# Side-chain swaps in a minibinder against a Bacillaceae SHOCT domain-containing protein

The target was a SHOCT domain-containing protein from Bacillaceae.

Target sequence: MAELAFKEYSFKKGSKTTVYLYQSSIEIIHHGFLGKFNRVKLMQFKNITEVIIKNPGFASNGSIILDCGNNKNKNERHENTIEFAKIEKELAIDLKEMIETKIEEIKGQRADSAIDNFDKLKKLKELADLDILSEEEYQEQKERILES

Starting binder sequence: SIEIEMEVEEEDEPDEDIEIEYEYEDEEETAEENRATYRRILAQYRRKNPGSRNGRRVIIRARVRRR

Co-folded model of the target and the binder:
Amino acid sequence: MAELAFKEYSFKKGSKTTVYLYQSSIEIIHHGFLGKFNRVKLMQFKNITEVIIKNPGFASNGSIILDCGNNKNKNERHENTIEFAKIEKELAIDLKEMIETKIEEIKGQRADSAIDNFDKLKKLKELADLDILSEEEYQEQKERILES
Amino acid sequence: SIEIEMEVEEEDEPDEDIEIEYEYEDEEETAEENRATYRRILAQYRRKNPGSRNGRRVIIRARVRRR
């Protein structure tokens, strides 16, 4: 199913980078120069373990780094990095907070799904204990819940 | 319309991401059209690989030419 992006961020002063946020993934477009060096990275929020922000200095741009846990040492790859100028700091902070919100939402969805399965199993057992379900029906439905 | 030549690499990788590198052979492109271009590249890749599942990192390198 094709998704529509719910949020768009454009960084134009540090480097030319456009970011689109989808419900489960992030799309980072590094616009090239003179038609060259265009790069796009599609990542899933579930694979992002940390969002690191480096503030701009006097002579340097800031950056947002999406760390996936693969290589945490000196990992400043352009693909996972969104550079921003000092004047774009508020935009960068908003992007970082939105990504962190999505990461937390996905963690919550996984926790909620586990709770839902536990609740379903508990209710299923209650029906079996009341003889509303046969043992065969109970085992069949139990397997369905555990397979989800 | 545009023509796309692409090379695809697939690697076993836990991240399951897609990287697209592309360049225009003859002209520069405006930023407004970059999204449309890479979307065509991605669509062409997915059309050729319709069962797409993953545990794989995909690297697509494309050259783009206008007719």

Every structure and binding effect described here was predicted by computation rather than measured.

## Design 1: D15E

All told, the D15E variant was predicted to bind more weakly than the starting binder. In a binder loop, D15 had made a backbone hydrogen bond to target N47. Glutamate kept the charge and added a methylene, but the variant could not be placed reliably on the target, leaving the cause unclear. The swap was dropped.

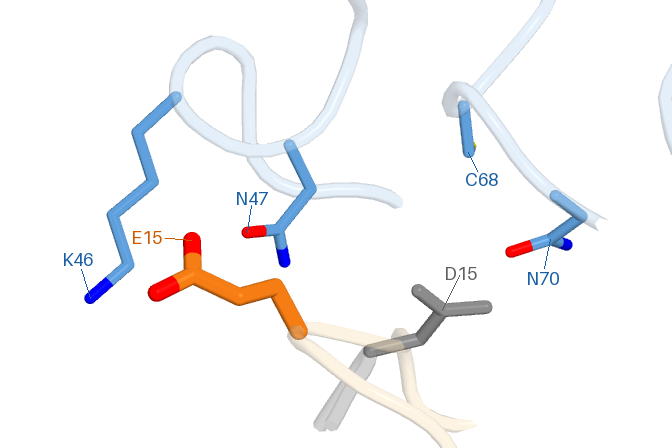
D15E near target K46, N47, C68 and N70, with the old side chain gray, the new one orange and target residues blue. Dashes in these pictures mark polar contacts in a single prediction; the text goes by what most predictions agree on, which may be fewer bonds.

## Design 2: E19V

The modelled interaction of the E19V variant gained strength over the starting binder. On the binder's second strand, E19 had rested against target K41 and E79, close to the latter's negative charge. Valine kept both contacts and added target R39. Binder R57 gained a salt bridge to target E79, while binder D15 lost its hydrogen bond. Relief of charge repulsion probably helped, as may valine's preference for strands. This became the running best.

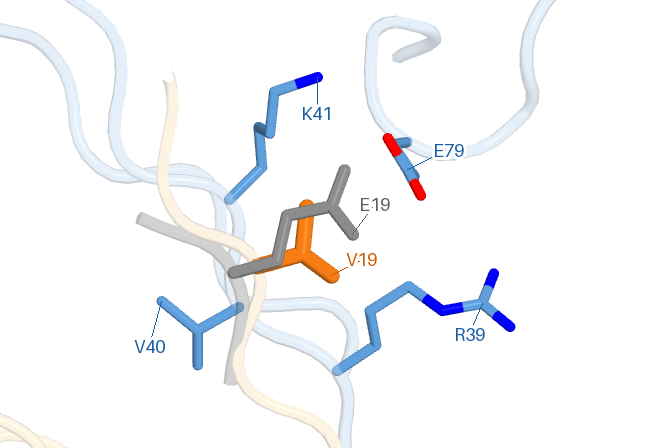
E19V beside target R39, V40, K41 and E79.

## Design 3: E13W/E28W/Y38L

The binder carrying E13W/E28W/Y38L was predicted to underperform the running best. In the binder's loops, W13 newly reached target N73, and W28 added target G35 to an existing L34 contact. On the binder's helix, Y38 had hydrogen-bonded to target E27 and packed against E27, I29 and V40, whereas leucine retained only V40. That loss may have outweighed the tryptophan contacts, although the swaps were not separated. None was kept.

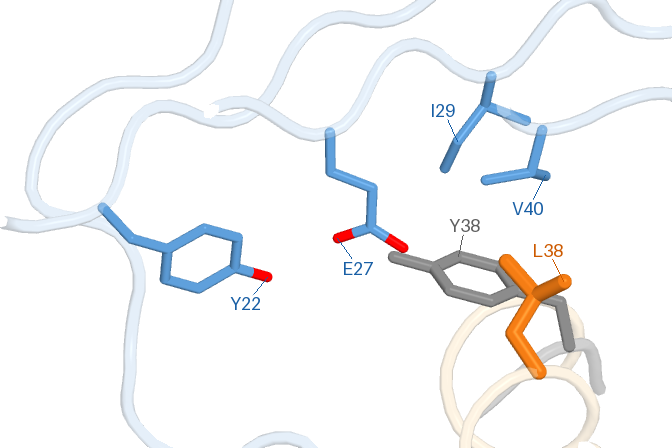
Y38L with target Y22, E27, I29 and V40.

## Design 4: D15N

The computed effect of D15N on binding was favorable. Asparagine preserved this loop position's packing against target N47 and added a hydrogen bond to the backbone of target C68. Its amide can donate hydrogen bonds, unlike a charged carboxylate, which may explain the benefit. Binder E16 also gained a salt bridge to target K46, while binder N34 lost a hydrogen bond to target H31. The swap was carried forward.

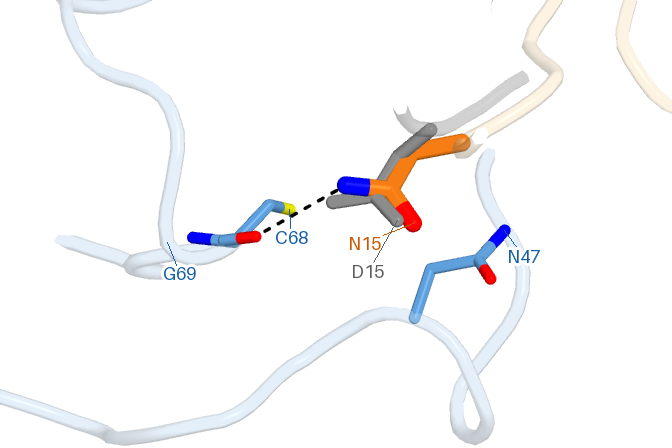
D15N near target N47, C68 and G69.

## Design 5: Y38A

For Y38A, the model expected binding to fall sharply. Alanine removed the ring and hydroxyl through which this helix position had engaged target E27, I29 and V40, and no dependable binding arrangement emerged. The binder at this stage apparently relied on the tyrosine, which was retained.

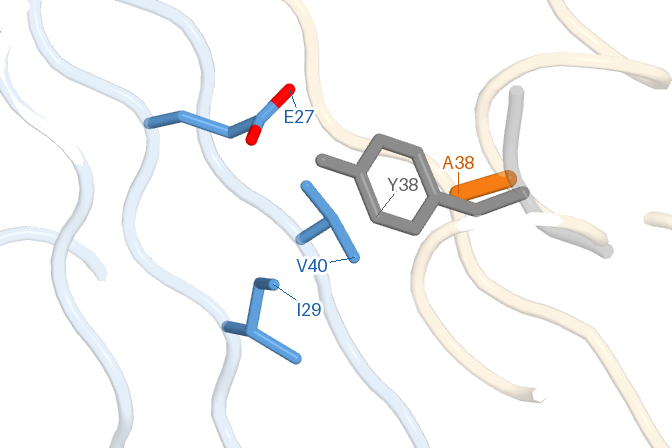
Y38A laid onto the earlier design's pose, with target E27, I29 and V40.

## Design 6: Y22D

The model indicated that Y22D greatly weakened the interface. On the binder's second strand, Y22 had paired backbone to backbone with target N38 and also packed against it. The variant's position on the target was uncertain. Aspartate offers little packing surface and favors strands poorly, so it may have undermined the pairing. The swap was discarded.

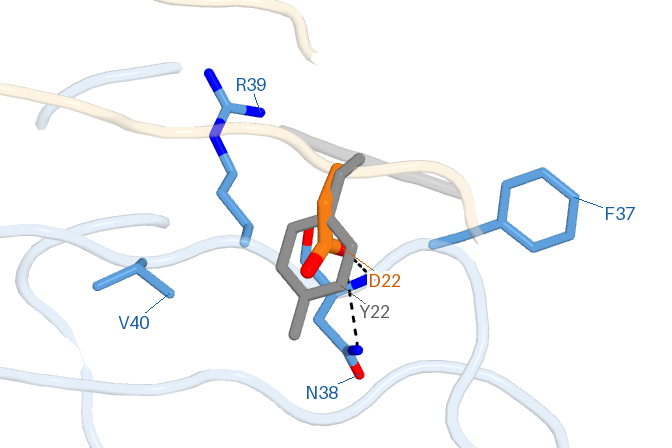
Y22D alongside target F37, N38, R39 and V40.

## Design 7: E10I/T30S/R56K

Overall, the E10I/T30S/R56K variant was predicted to bind more strongly than the running best. Position 10 lay on the binder's first strand, and positions 30 and 56 in loops. None touched the target consistently before or after, and binder E28 lost its packing against target L34, so the contacts did not explain the gain. All three swaps were kept.

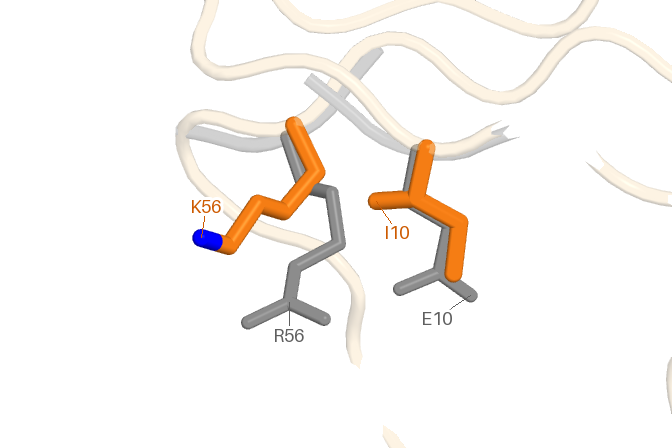
E10I and R56K, with no target residue close enough to be drawn.

## Design 8: R57E

The predicted interaction of the R57E variant lost strength against the running best. From the binder's third strand, R57 had formed salt bridges with target E76 and E79, despite lying near the positive target K41. Glutamate bridged to K41 instead, and binder N15 and E16 lost their respective links to target C68 and K46. Pairing with the two acids seemed more valuable than pairing with the lysine. Arginine stayed.

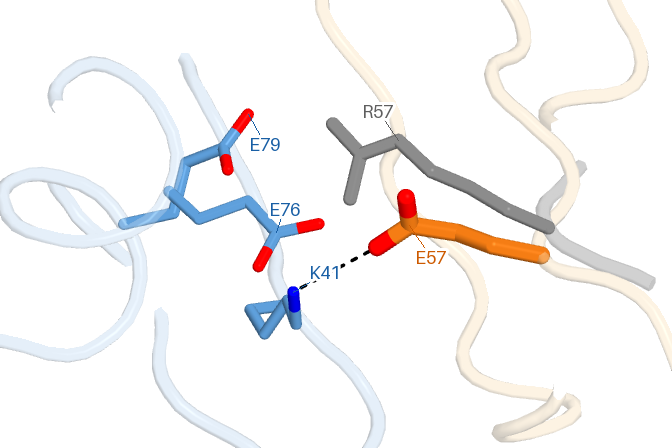
R57E with target K41, E76 and E79.

## Design 9: E11V/E16D/Y24D/D26E

With E11V/E16D/Y24D/D26E, the binder was expected to outperform the running best. At loop position 16, the shorter aspartate exchanged a salt bridge with target K46 for hydrogen bonds to target Q44 and N47. On the second strand, D24 kept the backbone pairing with target G35 but lost tyrosine's packing. Binder E26 only grazed G35, and position 11 still made no lasting contact.

Elsewhere, binder I18, E27 and E28 gained contacts with target I132, L34 and H31, respectively, while the losses included the bond from binder N15 to target C68. No single swap could be credited, and all four were carried forward.

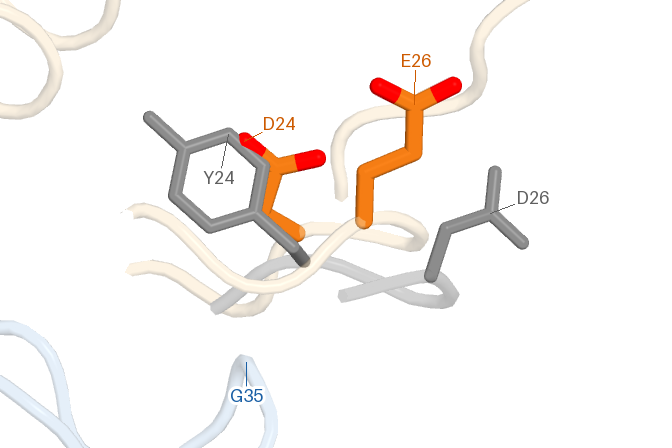
Y24D and D26E near target G35, with the old binder laid onto the new pose.

## Design 10: D17F

The predicted effect of D17F on binding was strongly unfavorable. In the loop preceding the binder's second strand, D17 had lain against target K41 and M43 and formed a salt bridge with K41. Phenylalanine kept only the K41 packing, and neighboring binder D16 lost its hydrogen bond to target N47. A small acid appeared to suit this site better than a bulky, uncharged ring. The swap was rejected.

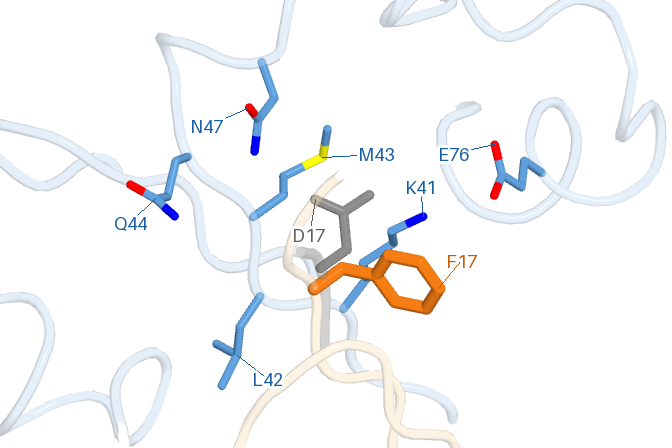
D17F among target K41, L42, M43, Q44, N47 and E76.

## Design 11: E21I/S30G/R57S

For E21I/S30G/R57S, the model expected binding to fall. On the binder's second strand, I21 still touched target R39 and avoided glutamate's repulsion with target E79, but gave up the R39 salt bridge. Binder G30 lost a glancing contact with target H31, and S57 lost arginine's bridges to target E76 and E79. The binder also shifted on the target. The missing charge pairs were a plausible cause, though no swap was isolated. The running best was unchanged.

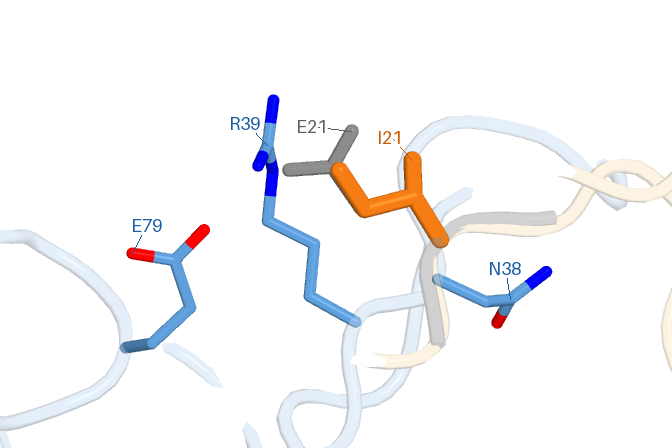
E21I beside target N38, R39 and E79.

## Design 12: I20L/R46M

According to the model, I20L/R46M weakened the interface. On the binder's second strand, L20 preserved the backbone pairing with target V40. On the helix, R46 had hydrogen-bonded to the backbone of target D131 and I132 and leaned against D131, L133 and S134. Methionine, whose side chain cannot donate such bonds, made no persistent contact. This suggested R46M as the larger cost, without excluding an effect of I20L. Neither was kept.

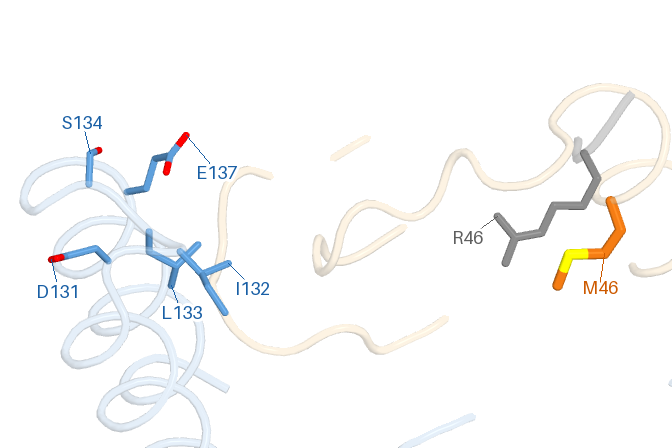
R46M with target D131, I132, L133, S134 and E137.

## Design 13: D16N/D17E/L42G

Taken as a whole, the D16N/D17E/L42G variant was predicted to bind far more weakly. Binder D16 had hydrogen-bonded to target Q44 and N47, D17 had bridged to target K41, and binder L42 had rested against target D131. No reliable complex was obtained. Glycine may have destabilized the helix, or the loop swaps may have disturbed the polar contacts. All three were dropped.

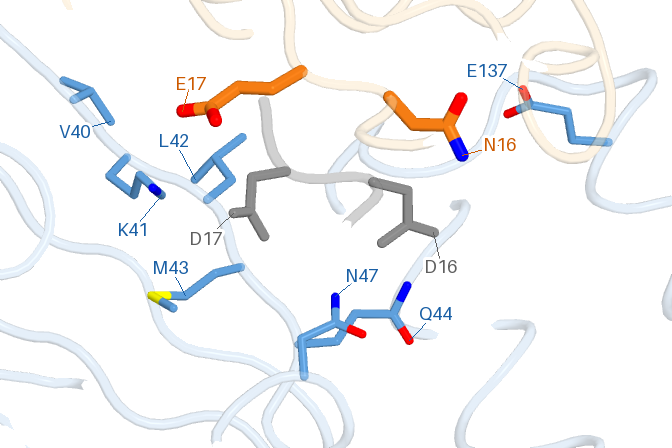
D16N and D17E laid onto the earlier design's pose, near target K41, M43, Q44 and N47.

## Design 14: Y38A/K48R

The computed interaction of the Y38A/K48R variant gained strength over the running best. Both swaps lay on the binder's helix. Y38 had hydrogen-bonded to target E27 and contacted target E27, V40 and L42, whereas alanine touched only V40. Position 48 had no stable target contact with either side chain, and some contacts elsewhere were lost, so the contacts did not account for the improvement.

Y38A alone had fared far worse in design 5. The difference could have come from K48R, the swaps accumulated in between, or both. The pair was carried forward.

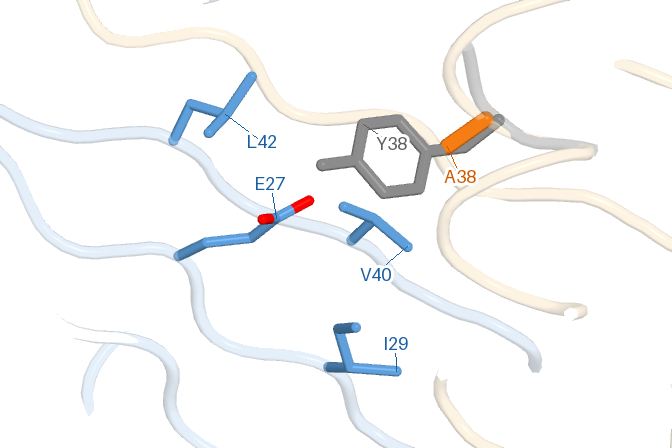
Y38A with target E27, I29, V40 and L42.

## Design 15: E13R/L42F

The binder bearing E13R/L42F was predicted to fall far short of the running best. Binder loop residue E13 had sat near the like-charged target E76, and binder helix residue L42 against target D131. Arginine could in principle have relieved the repulsion, while phenylalanine may have crowded the helix contact, but the variant's placement was too uncertain to assess either idea. Both swaps were discarded.

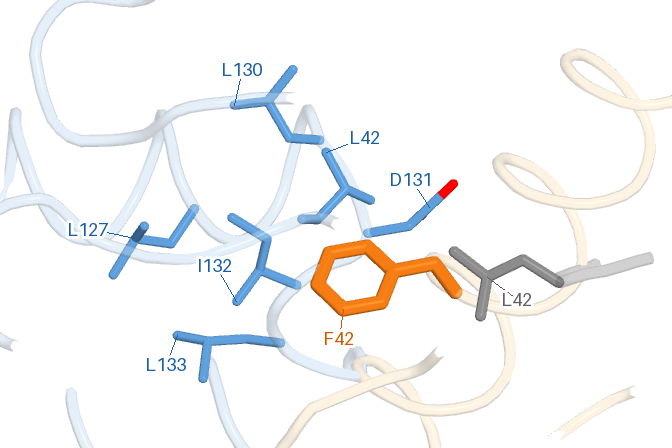
L42F laid onto the earlier design's pose, with target L42, L127, L130, D131, I132 and L133.

## Design 16: E13L/P14T/E28K/E29D

The modelled effect of E13L/P14T/E28K/E29D on binding was strongly unfavorable. In one binder loop, E13 had been near target E76 and P14 had brushed target N70. In another, E28 had made a backbone hydrogen bond to target H31, which E29 touched lightly. The variant had no well-defined pose, so altered loop geometry remained only a possible explanation. None of the swaps was kept.

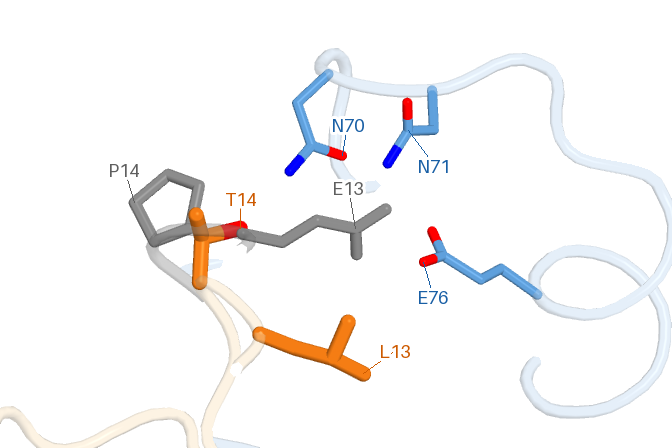
E13L and P14T laid onto the earlier design's pose, near target N70, N71 and E76.

## The combined swaps and what the predictions favored

The overall best was design 14, which carried E10I/E11V/D15N/E16D/E19V/Y24D/D26E/T30S/Y38A/K48R/R56K. Its interface was modelled with confidence, and it was predicted to bind far better than the starting binder.

Final binder sequence: SIEIEMEVEIVDEPNDDIVIEYEDEEEEESAEENRATARRILAQYRRRNPGSRNGKRVIIRARVRRR

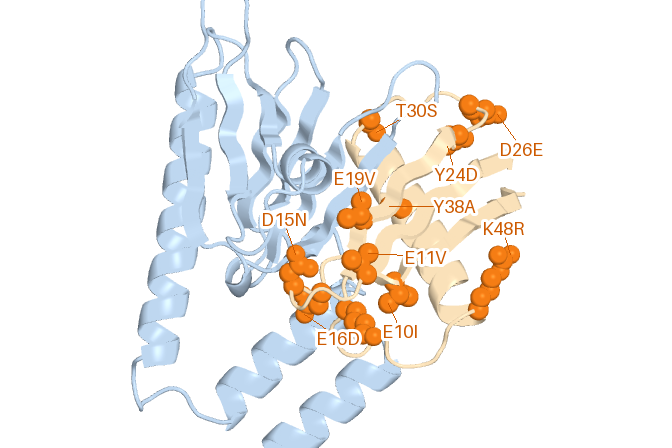
The whole final complex, with the target pale blue, the binder pale orange and side chains that differ from the start as orange spheres.

The predictions favored a binder strand whose positions 18, 20, 22 and 24 paired with the backbone of target L42, V40, N38 and G35. Along it, they preferred valine to glutamate at 19, beside target E79, and tyrosine to aspartate at 22, although aspartate was accommodated at 24. In the preceding loop, they favored an amide at 15 and a small acid at 17 facing target K41, with binder D16 bonding to target Q44 and N47.

Arginine was favored at binder position 57, opposite target E76 and E79, and probably at 46, against the backbone of target D131 and I132. The predictions argued against charge reversal at 57 and phenylalanine at 17. Replacing binder L42 with glycine or phenylalanine also accompanied large losses, though only in combination with other swaps. Position 38 depended on context: alanine was strongly disfavored alone in an earlier binder, yet belonged to the best one.